# Mutational analysis of a minibinder against an Actinomycetota protein

The starting design was a 64-residue minibinder set against an unannotated Actinomycetota protein, possibly a single domain of it. All structures and binding outcomes here were computed, and none came from an assay.

Target sequence: MGSKEIDMLEGLGSSFKAIADASFDSVMITAVAQNNEIIYANEAFETLTGYKVNDVIGKDPAFLQGPATDAGTIDRLREDLGADRQFAGRTINYRADGSPFIMHWRIVPVRAGGGDVTHHVAIQRVIVS

Starting binder sequence: MTLKDLLLAFIQALIEMSDDPDDKKRLKSFLKEAKKNPGKYSPKNITSFLFDFFSSEKKKKKKK

In silico complex, binder last:
């Protein structure tokens, strides 16, 4: 399932993986046609969150949220993406072991030929100071 | 979606995430040119730019 979506990112899917890894940032892609579920995440995402990539493909990224996640920020995220805008913000999210961290998100819509939004690409960083 | 569409969106996300104004300017300039001259920018030369960008970014940051 996830590998077929990477094949849809197409004959250059291994090229995108190499670029995402070279950034050292956590990178994630979601697909609008698949209910905004994750179709790709890199190794830095595993390091950041503690979740294995194979376990998160097909999931809504909201699984990273928890009790201290600010609902107002999540509402703004939903508003921005629903209006096909990019999102920039920070939220408390939770690693697989339950530990909280401040996640710094930047989410950008991917437009097919400048038209409809088909995907979102997200970069995440931990705020450590 | 094409790989090129994805790569250009990824550059936009890097712009939004970057704290260094010189890095932002370099990314913005490339993105502007790639949009102005789409026939001159392929996934291959966009990925080449990004590898060079990450290489120079790494040189600026201290490893401690």
């Amino acid at each position: 399932m996830g590998s077929k979506e990477i094949d849809m990112l197409e004959g250059l899917g291994s090229s995108f993986k190499a670029i995402a890894d070279a950034s050292f940032d956590s990178v994630m892609i979601t697909a609008v046609a698949q209910n905004n579920e994750i179709i790709y995440a890199n190794e830095a995402f595993e390091t950041l969150t503690g979740y294995k990539v194979n376990d998160v493909i097909g999931k809504d990224p909201a699984f990273l949220q928890g009790p201290a996640t600010d609902a107002g920020t999540i509402d703004r995220l939903r508003e921005d993406l629903g209006a096909d805008r990019q999102f920039a913000g920070r939220t408390i999210n939770y690693r697989a072991d339950g530990s909280p961290f401040i996640m710094h998100w930047r989410i950008v819509p991917v437009r097919a030929g400048g038209g409809d939004v088909t995907h979102h690409v997200a970069i995440q960083r931990v705020i450590v100071s | 979606m094409t790989l090129k569409d994805l790569l250009l969106a990824f550059i936009q996300a890097l712009i939004e995430m970057s704290d260094d104004p010189d890095d932002k300017k370099r990314l913005k300039s490339f993105l502007k040119e790639a949009k102005k001259n789409p026939g001159k920018y392929s996934p291959k030369n966009i990925t080449s730019f990004l590898f060079d960008f990450f290489s120079s970014e790494k040189k600026k940051k201290k490893k401690k």

The binder's first helix lay between a helix and the strands of the target. Binder Leu6 and Phe10 met a hydrophobic patch that included target Phe16, Val27, Ile29 and Val121, while Ala13, Glu16 and Met17 reached the strands around target Arg106, Val108 and Ile123. The binder's third helix covered target Ile19 and Ala22.

All mutations were in the binder. Each mutant was compared with the reference, the best design up to that point.

## 1. E16M

Binder Glu16, in the first helix, hydrogen-bonded to target Gln86 and rested against Arg106. Replacing it with methionine gave a predicted improvement, and this mutant became the reference.

Met16 kept a backbone hydrogen bond to target Arg106 and extended its packing to Ala88, while binder Gln12 took over hydrogen bonding to Gln86. A flexible, nonpolar side chain probably suited the methyl group of Ala88 and the aliphatic stems of its neighbours.

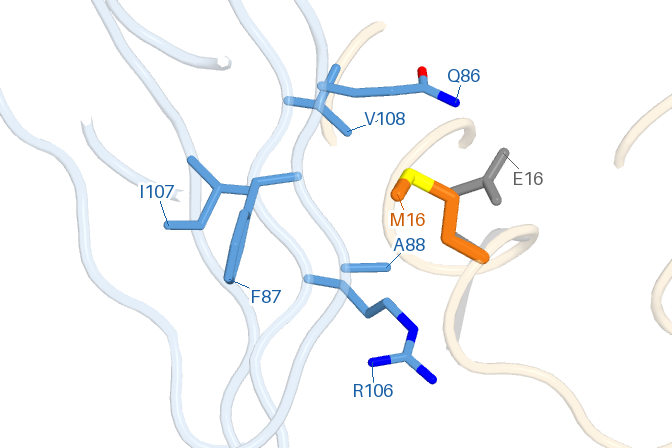
E16M near target Gln86, Ala88 and Arg106, with the old side chain in gray, the new one in orange and target residues in blue. Throughout, dashed lines are the polar contacts of just the one model drawn; only those that persist from model to model count as bonds in the text.

## 2. P43V

Binder Pro43, in the third helix, had no lasting contact with the target. With valine there, predicted binding held steady. Val43 also stayed clear of the target, which probably explained the indifference.

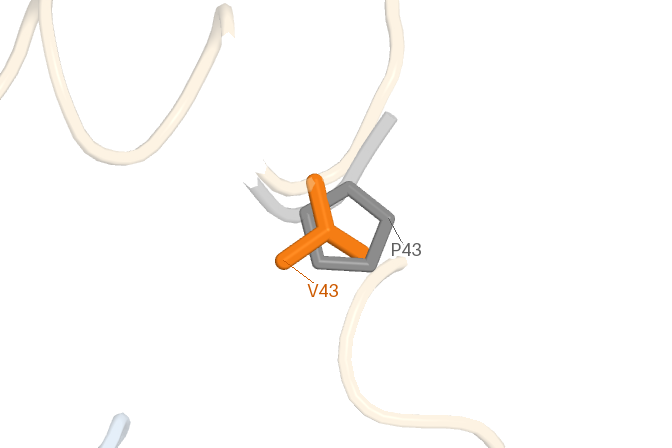
P43V, with no target residue near enough to be drawn.

## 3. M1P

In the reference, the binder's N-terminal Met1 touched target Leu12, Val110 and His119. Upon M1P, the complex was predicted to form as readily as before. Pro1 retained only His119, suggesting that methionine's full reach was dispensable.

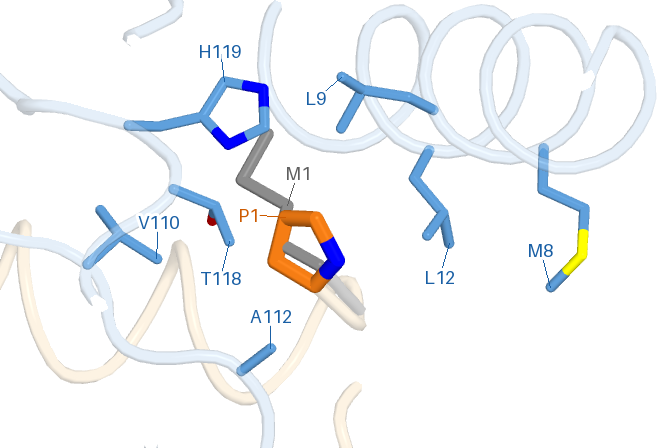
M1P near target Leu12, Val110 and His119.

## 4. A13Y

Binder Ala13, midway along the first helix, faced target Val108 and Ile123. Predicted binding after A13Y was far worse than that of the reference.

Tyr13 added a hydrogen bond to target Asp25 and contact with Arg106. However, binder Leu6 lost target Val121, and binder Phe10 lost Val27 and Ile123. The large ring probably pushed the helix off the hydrophobic patch.

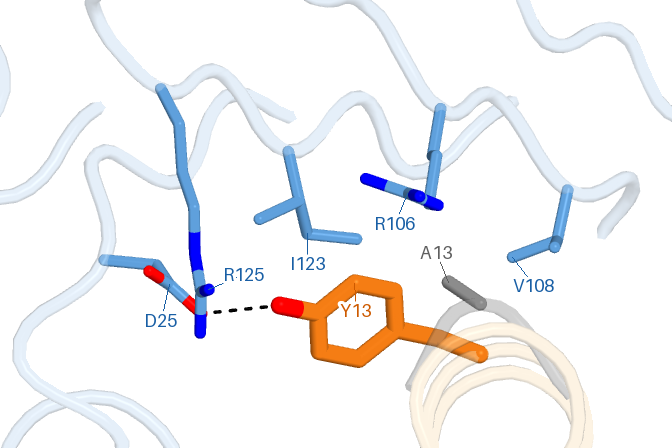
A13Y near target Asp25, Arg106, Val108 and Ile123.

## 5. L3M

Binder Leu3, early in the first helix, lay against target Leu12 and Ser15. Methionine brought no predicted change from the reference. Met3 kept Leu12 and traded Ser15 for Phe16, so one aliphatic side chain apparently stood in for another.

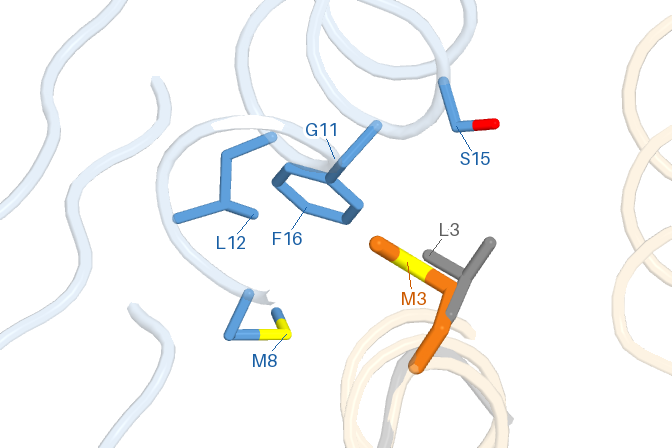
L3M near target Leu12, Ser15 and Phe16.

## 6. M16R

Binder Met16 rested on target Gln86, Ala88 and Arg106. With arginine in its place, predicted binding deteriorated sharply.

The mutant could not be placed reliably on the target. Repulsion from target Arg106 was a plausible cause, since neither glutamate nor methionine had brought a positive charge here.

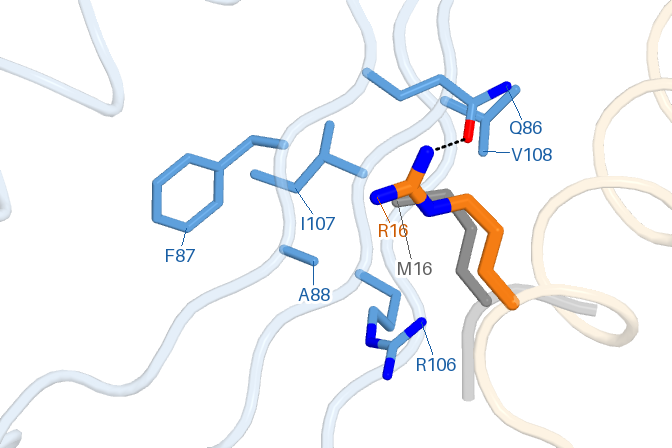
M16R near target Gln86, Ala88 and Arg106.

## 7. L3F and A13E

Binder Leu3 touched target Leu12 and Ser15, and binder Ala13 touched Val108 and Ile123. Upon L3F and A13E together, the complex was predicted to form far less readily.

No dependable binding arrangement emerged. Glutamate may have brought bulk and charge into a tight nonpolar site, but the phenylalanine could also have contributed.

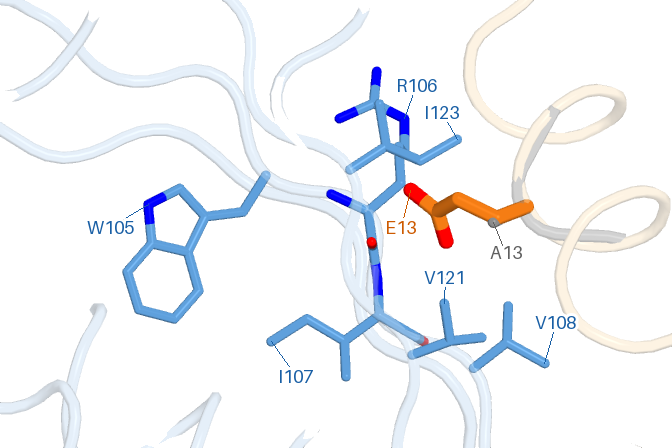
A13E laid onto the reference pose, near target Arg106, Val108 and Ile123.

## 8. L7E

Binder Leu7, in the first helix, contacted target Phe16. Predicted binding after L7E was on par with the reference. Glu7 touched target Ile19 instead, and the position probably lay near enough to the interface rim for its charge to stay in water.

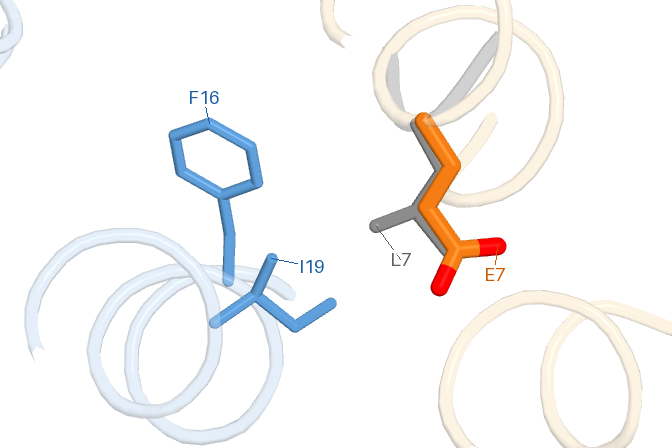
L7E near target Phe16 and Ile19.

## 9. M16Y

Tyrosine replaced binder Met16, which had packed against target Gln86, Ala88 and Arg106. The prediction was a regression from the reference.

Tyr16 hydrogen-bonded to target Gln86 and reached Val108, but gave up Ala88, and binder Gln12 lost its own bond to Gln86. The rigid ring probably followed this surface less well than methionine.

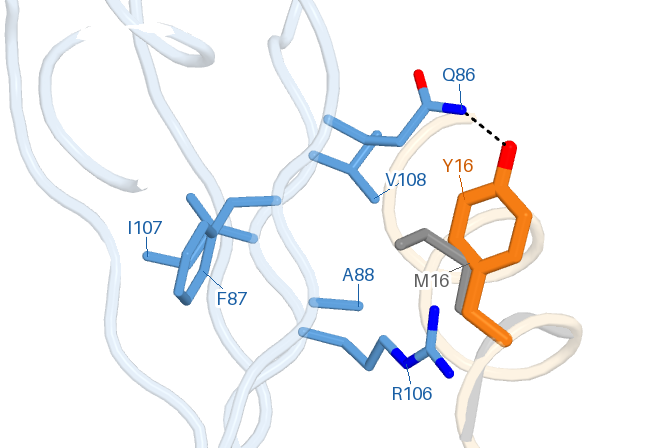
M16Y near target Gln86, Ala88, Arg106 and Val108.

## 10. L6K and F51Y

Binder Leu6 sat among target Phe16, Ile29 and Val121, while binder Phe51, in the third helix, covered Ala18, Ile19 and Ala22. With L6K and F51Y combined, predicted binding deteriorated severely.

The mutant's position on the target was uncertain. Burying lysine in a hydrophobic pocket would be costly, although neither mutation was tried alone.

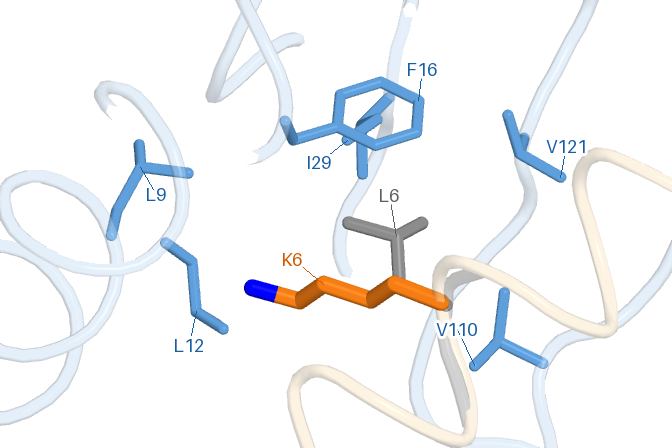
L6K laid onto the reference pose, near target Phe16, Ile29 and Val121.

## 11. F51L

Binder Phe51 spanned target Ala18, Ile19 and Ala22. Upon F51L, the complex was predicted to form about as readily. Leu51 touched only Ile19, suggesting that a smaller hydrophobic cover for that residue sufficed.

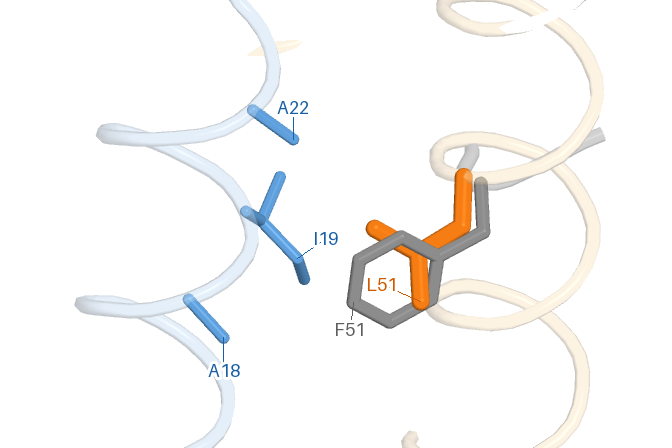
F51L near target Ala18, Ile19 and Ala22.

## 12. M1K

Binder Met1 lay against target Leu12, Val110 and His119. Predicted binding after M1K was worse than that of the reference.

Lys1 made no persistent target contact, whereas proline had kept His119. This largely nonpolar spot apparently accepted a shorter side chain more easily than a charged one.

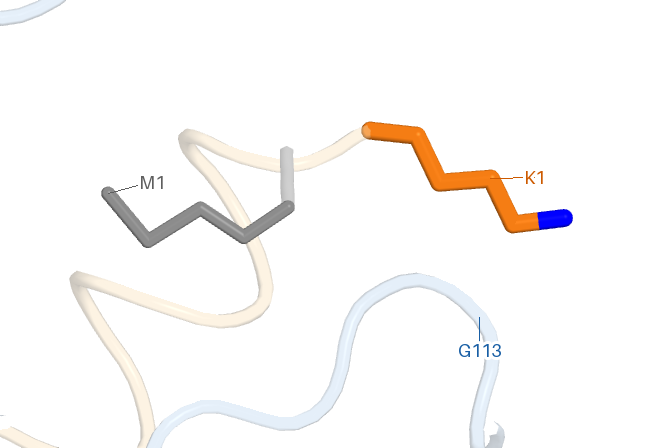
M1K, with the old binder laid onto the new pose, near target Gly113.

## 13. A9P and K58H

Binder Ala9, in the first helix, touched target Val110, and binder Lys58, in the third, touched Phe24. Together, A9P and K58H gave a predicted setback.

Pro9 contacted target Val108 and Val110, His58 kept Phe24, and binder Met1 shifted from Val110 to Ala112. Proline lacks a backbone amide hydrogen and may have distorted the helix, but its effect was not separated from that of K58H.

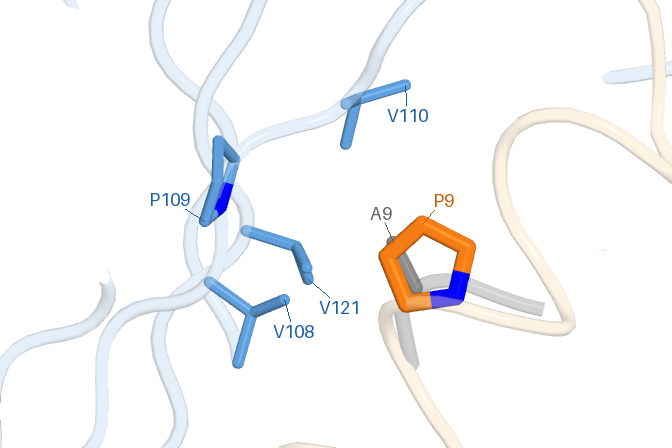
A9P near target Val108, Pro109 and Val110.

## 14. F10Y and F51L

Binder Phe10 sat against target Phe16, Ile19, Val27 and Ile123, and binder Phe51 against Ala18, Ile19 and Ala22. With F10Y and F51L together, predicted binding held steady.

Tyr10 preserved the ring's contacts and added target Val121, while Leu51 again touched only Ile19. Since F51L alone was neutral, the added hydroxyl appeared to be tolerated.

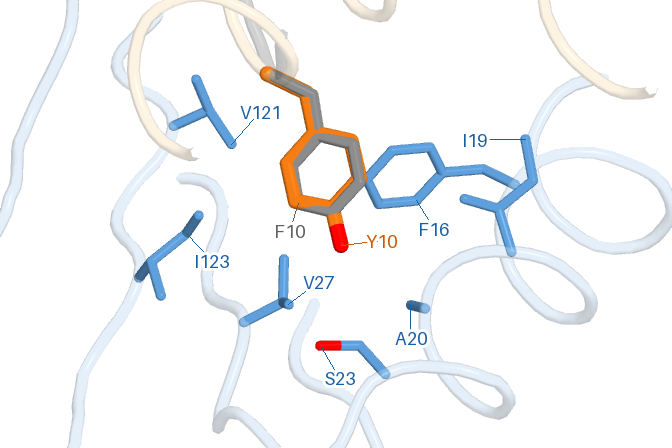
F10Y near target Phe16, Ile19, Val27, Val121 and Ile123.

## 15. F54E

Binder Phe54, in the third helix, rested on target Ala22 and Ser23. Upon F54E, the complex was predicted to form less readily.

Glu54 kept only Ser23. Binder Phe51 also lost target Ala22, and binder Leu6 and Leu7 lost Val121 and Phe16, respectively. Exchanging the ring for a charge probably loosened packing across both helices.

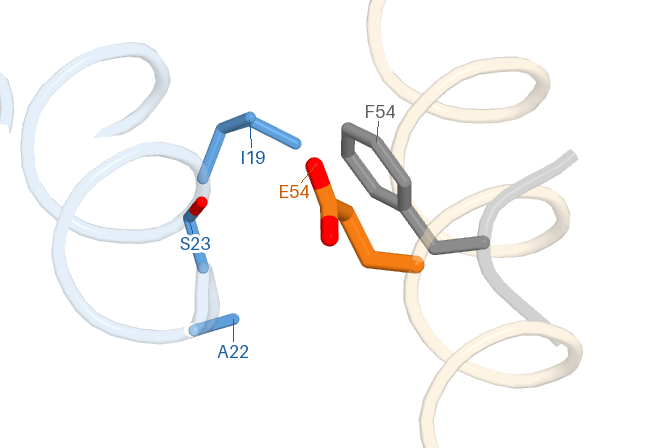
F54E near target Ile19, Ala22 and Ser23.

## 16. F10Y and M17R

Binder Phe10 occupied the patch around target Phe16, while binder Met17, further along the helix, touched Arg106, Ile123, Gln124 and Arg125. Predicted binding after F10Y and M17R was better than that of the reference, and both mutations were carried forward.

Tyr10 kept target Phe16, Ile19 and Ile123 but lost Val27. Arg17 formed a salt bridge with target Asp25 and still packed against Arg106, Ile123 and Arg125. That bridge may have outweighed the nearby positive charge of Arg125, but neither mutation was tested alone, so the gain belonged to the pair.

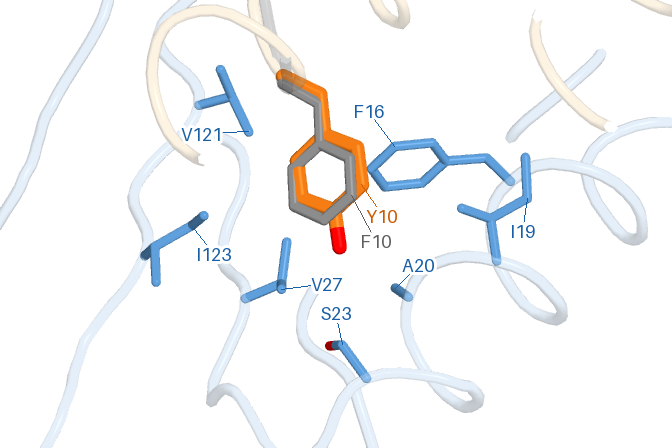
F10Y near target Phe16, Ile19, Val27 and Ile123.

## 17. A13M

In the new reference, binder Ala13 still faced target Val108 and Ile123. Methionine there gave a predicted regression.

Met13 spread across the target strands, reaching Arg106, Ile107, Val121 and Ala122 as well. Binder Tyr10 gained a hydrogen bond to target Asp25, but both it and binder Leu14 lost Ile123. As with tyrosine at position 13, the extra bulk probably displaced neighbouring side chains.

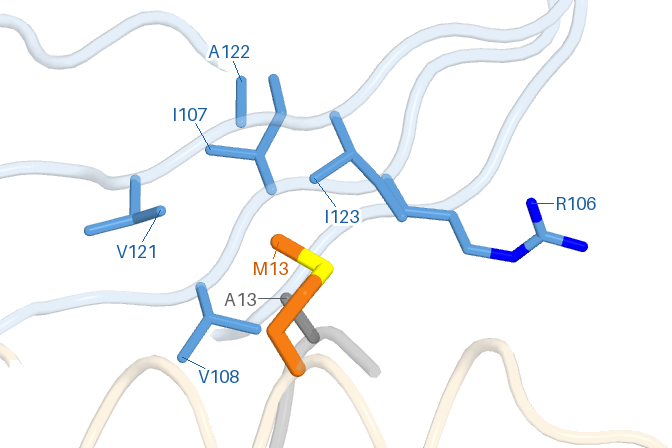
A13M near target Arg106, Val108, Val121 and Ile123.

## The final design

The best design was mutant 16, carrying F10Y, E16M and M17R. It was predicted to bind better than the starting design, and its interface was modelled with confidence.

Final binder sequence: MTLKDLLLAYIQALIMRSDDPDDKKRLKSFLKEAKKNPGKYSPKNITSFLFDFFSSEKKKKKKK

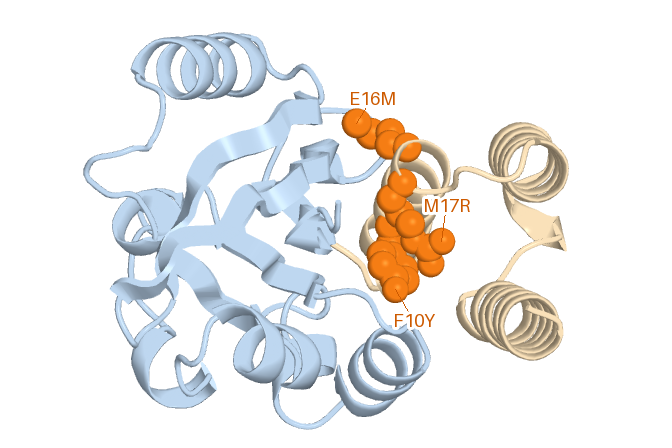
The final complex, with the target in pale blue, the binder in pale orange and the side chains that differ from the start as orange spheres.

## What the predictions favored

The predictions favored a first helix seated closely on the target's hydrophobic patch. Binder Leu6 filled the pocket of target Phe16, Ile29 and Val121, beside phenylalanine or tyrosine at position 10. Position 13 did best as alanine against target Val108 and Ile123, since larger residues fared worse even when they added contacts.

Position 16 favored flexible, uncharged methionine beside target Ala88 and Arg106, over glutamate, tyrosine and especially arginine. Arginine at position 17, paired with Tyr10, reached target Asp25. On the third helix, the predictions favored nonpolar cover for the target's helix, with phenylalanine or leucine at position 51 and phenylalanine at 54.

Binder positions 3, 7 and 43 tolerated their single mutations, as did position 1 with proline. The changes to avoid were bulk at 13, positive charge at 1 or 16, and glutamate at 54. Lysine at 6, proline at 9 and glutamate at 13 were also suspect, although each was tried only alongside another mutation.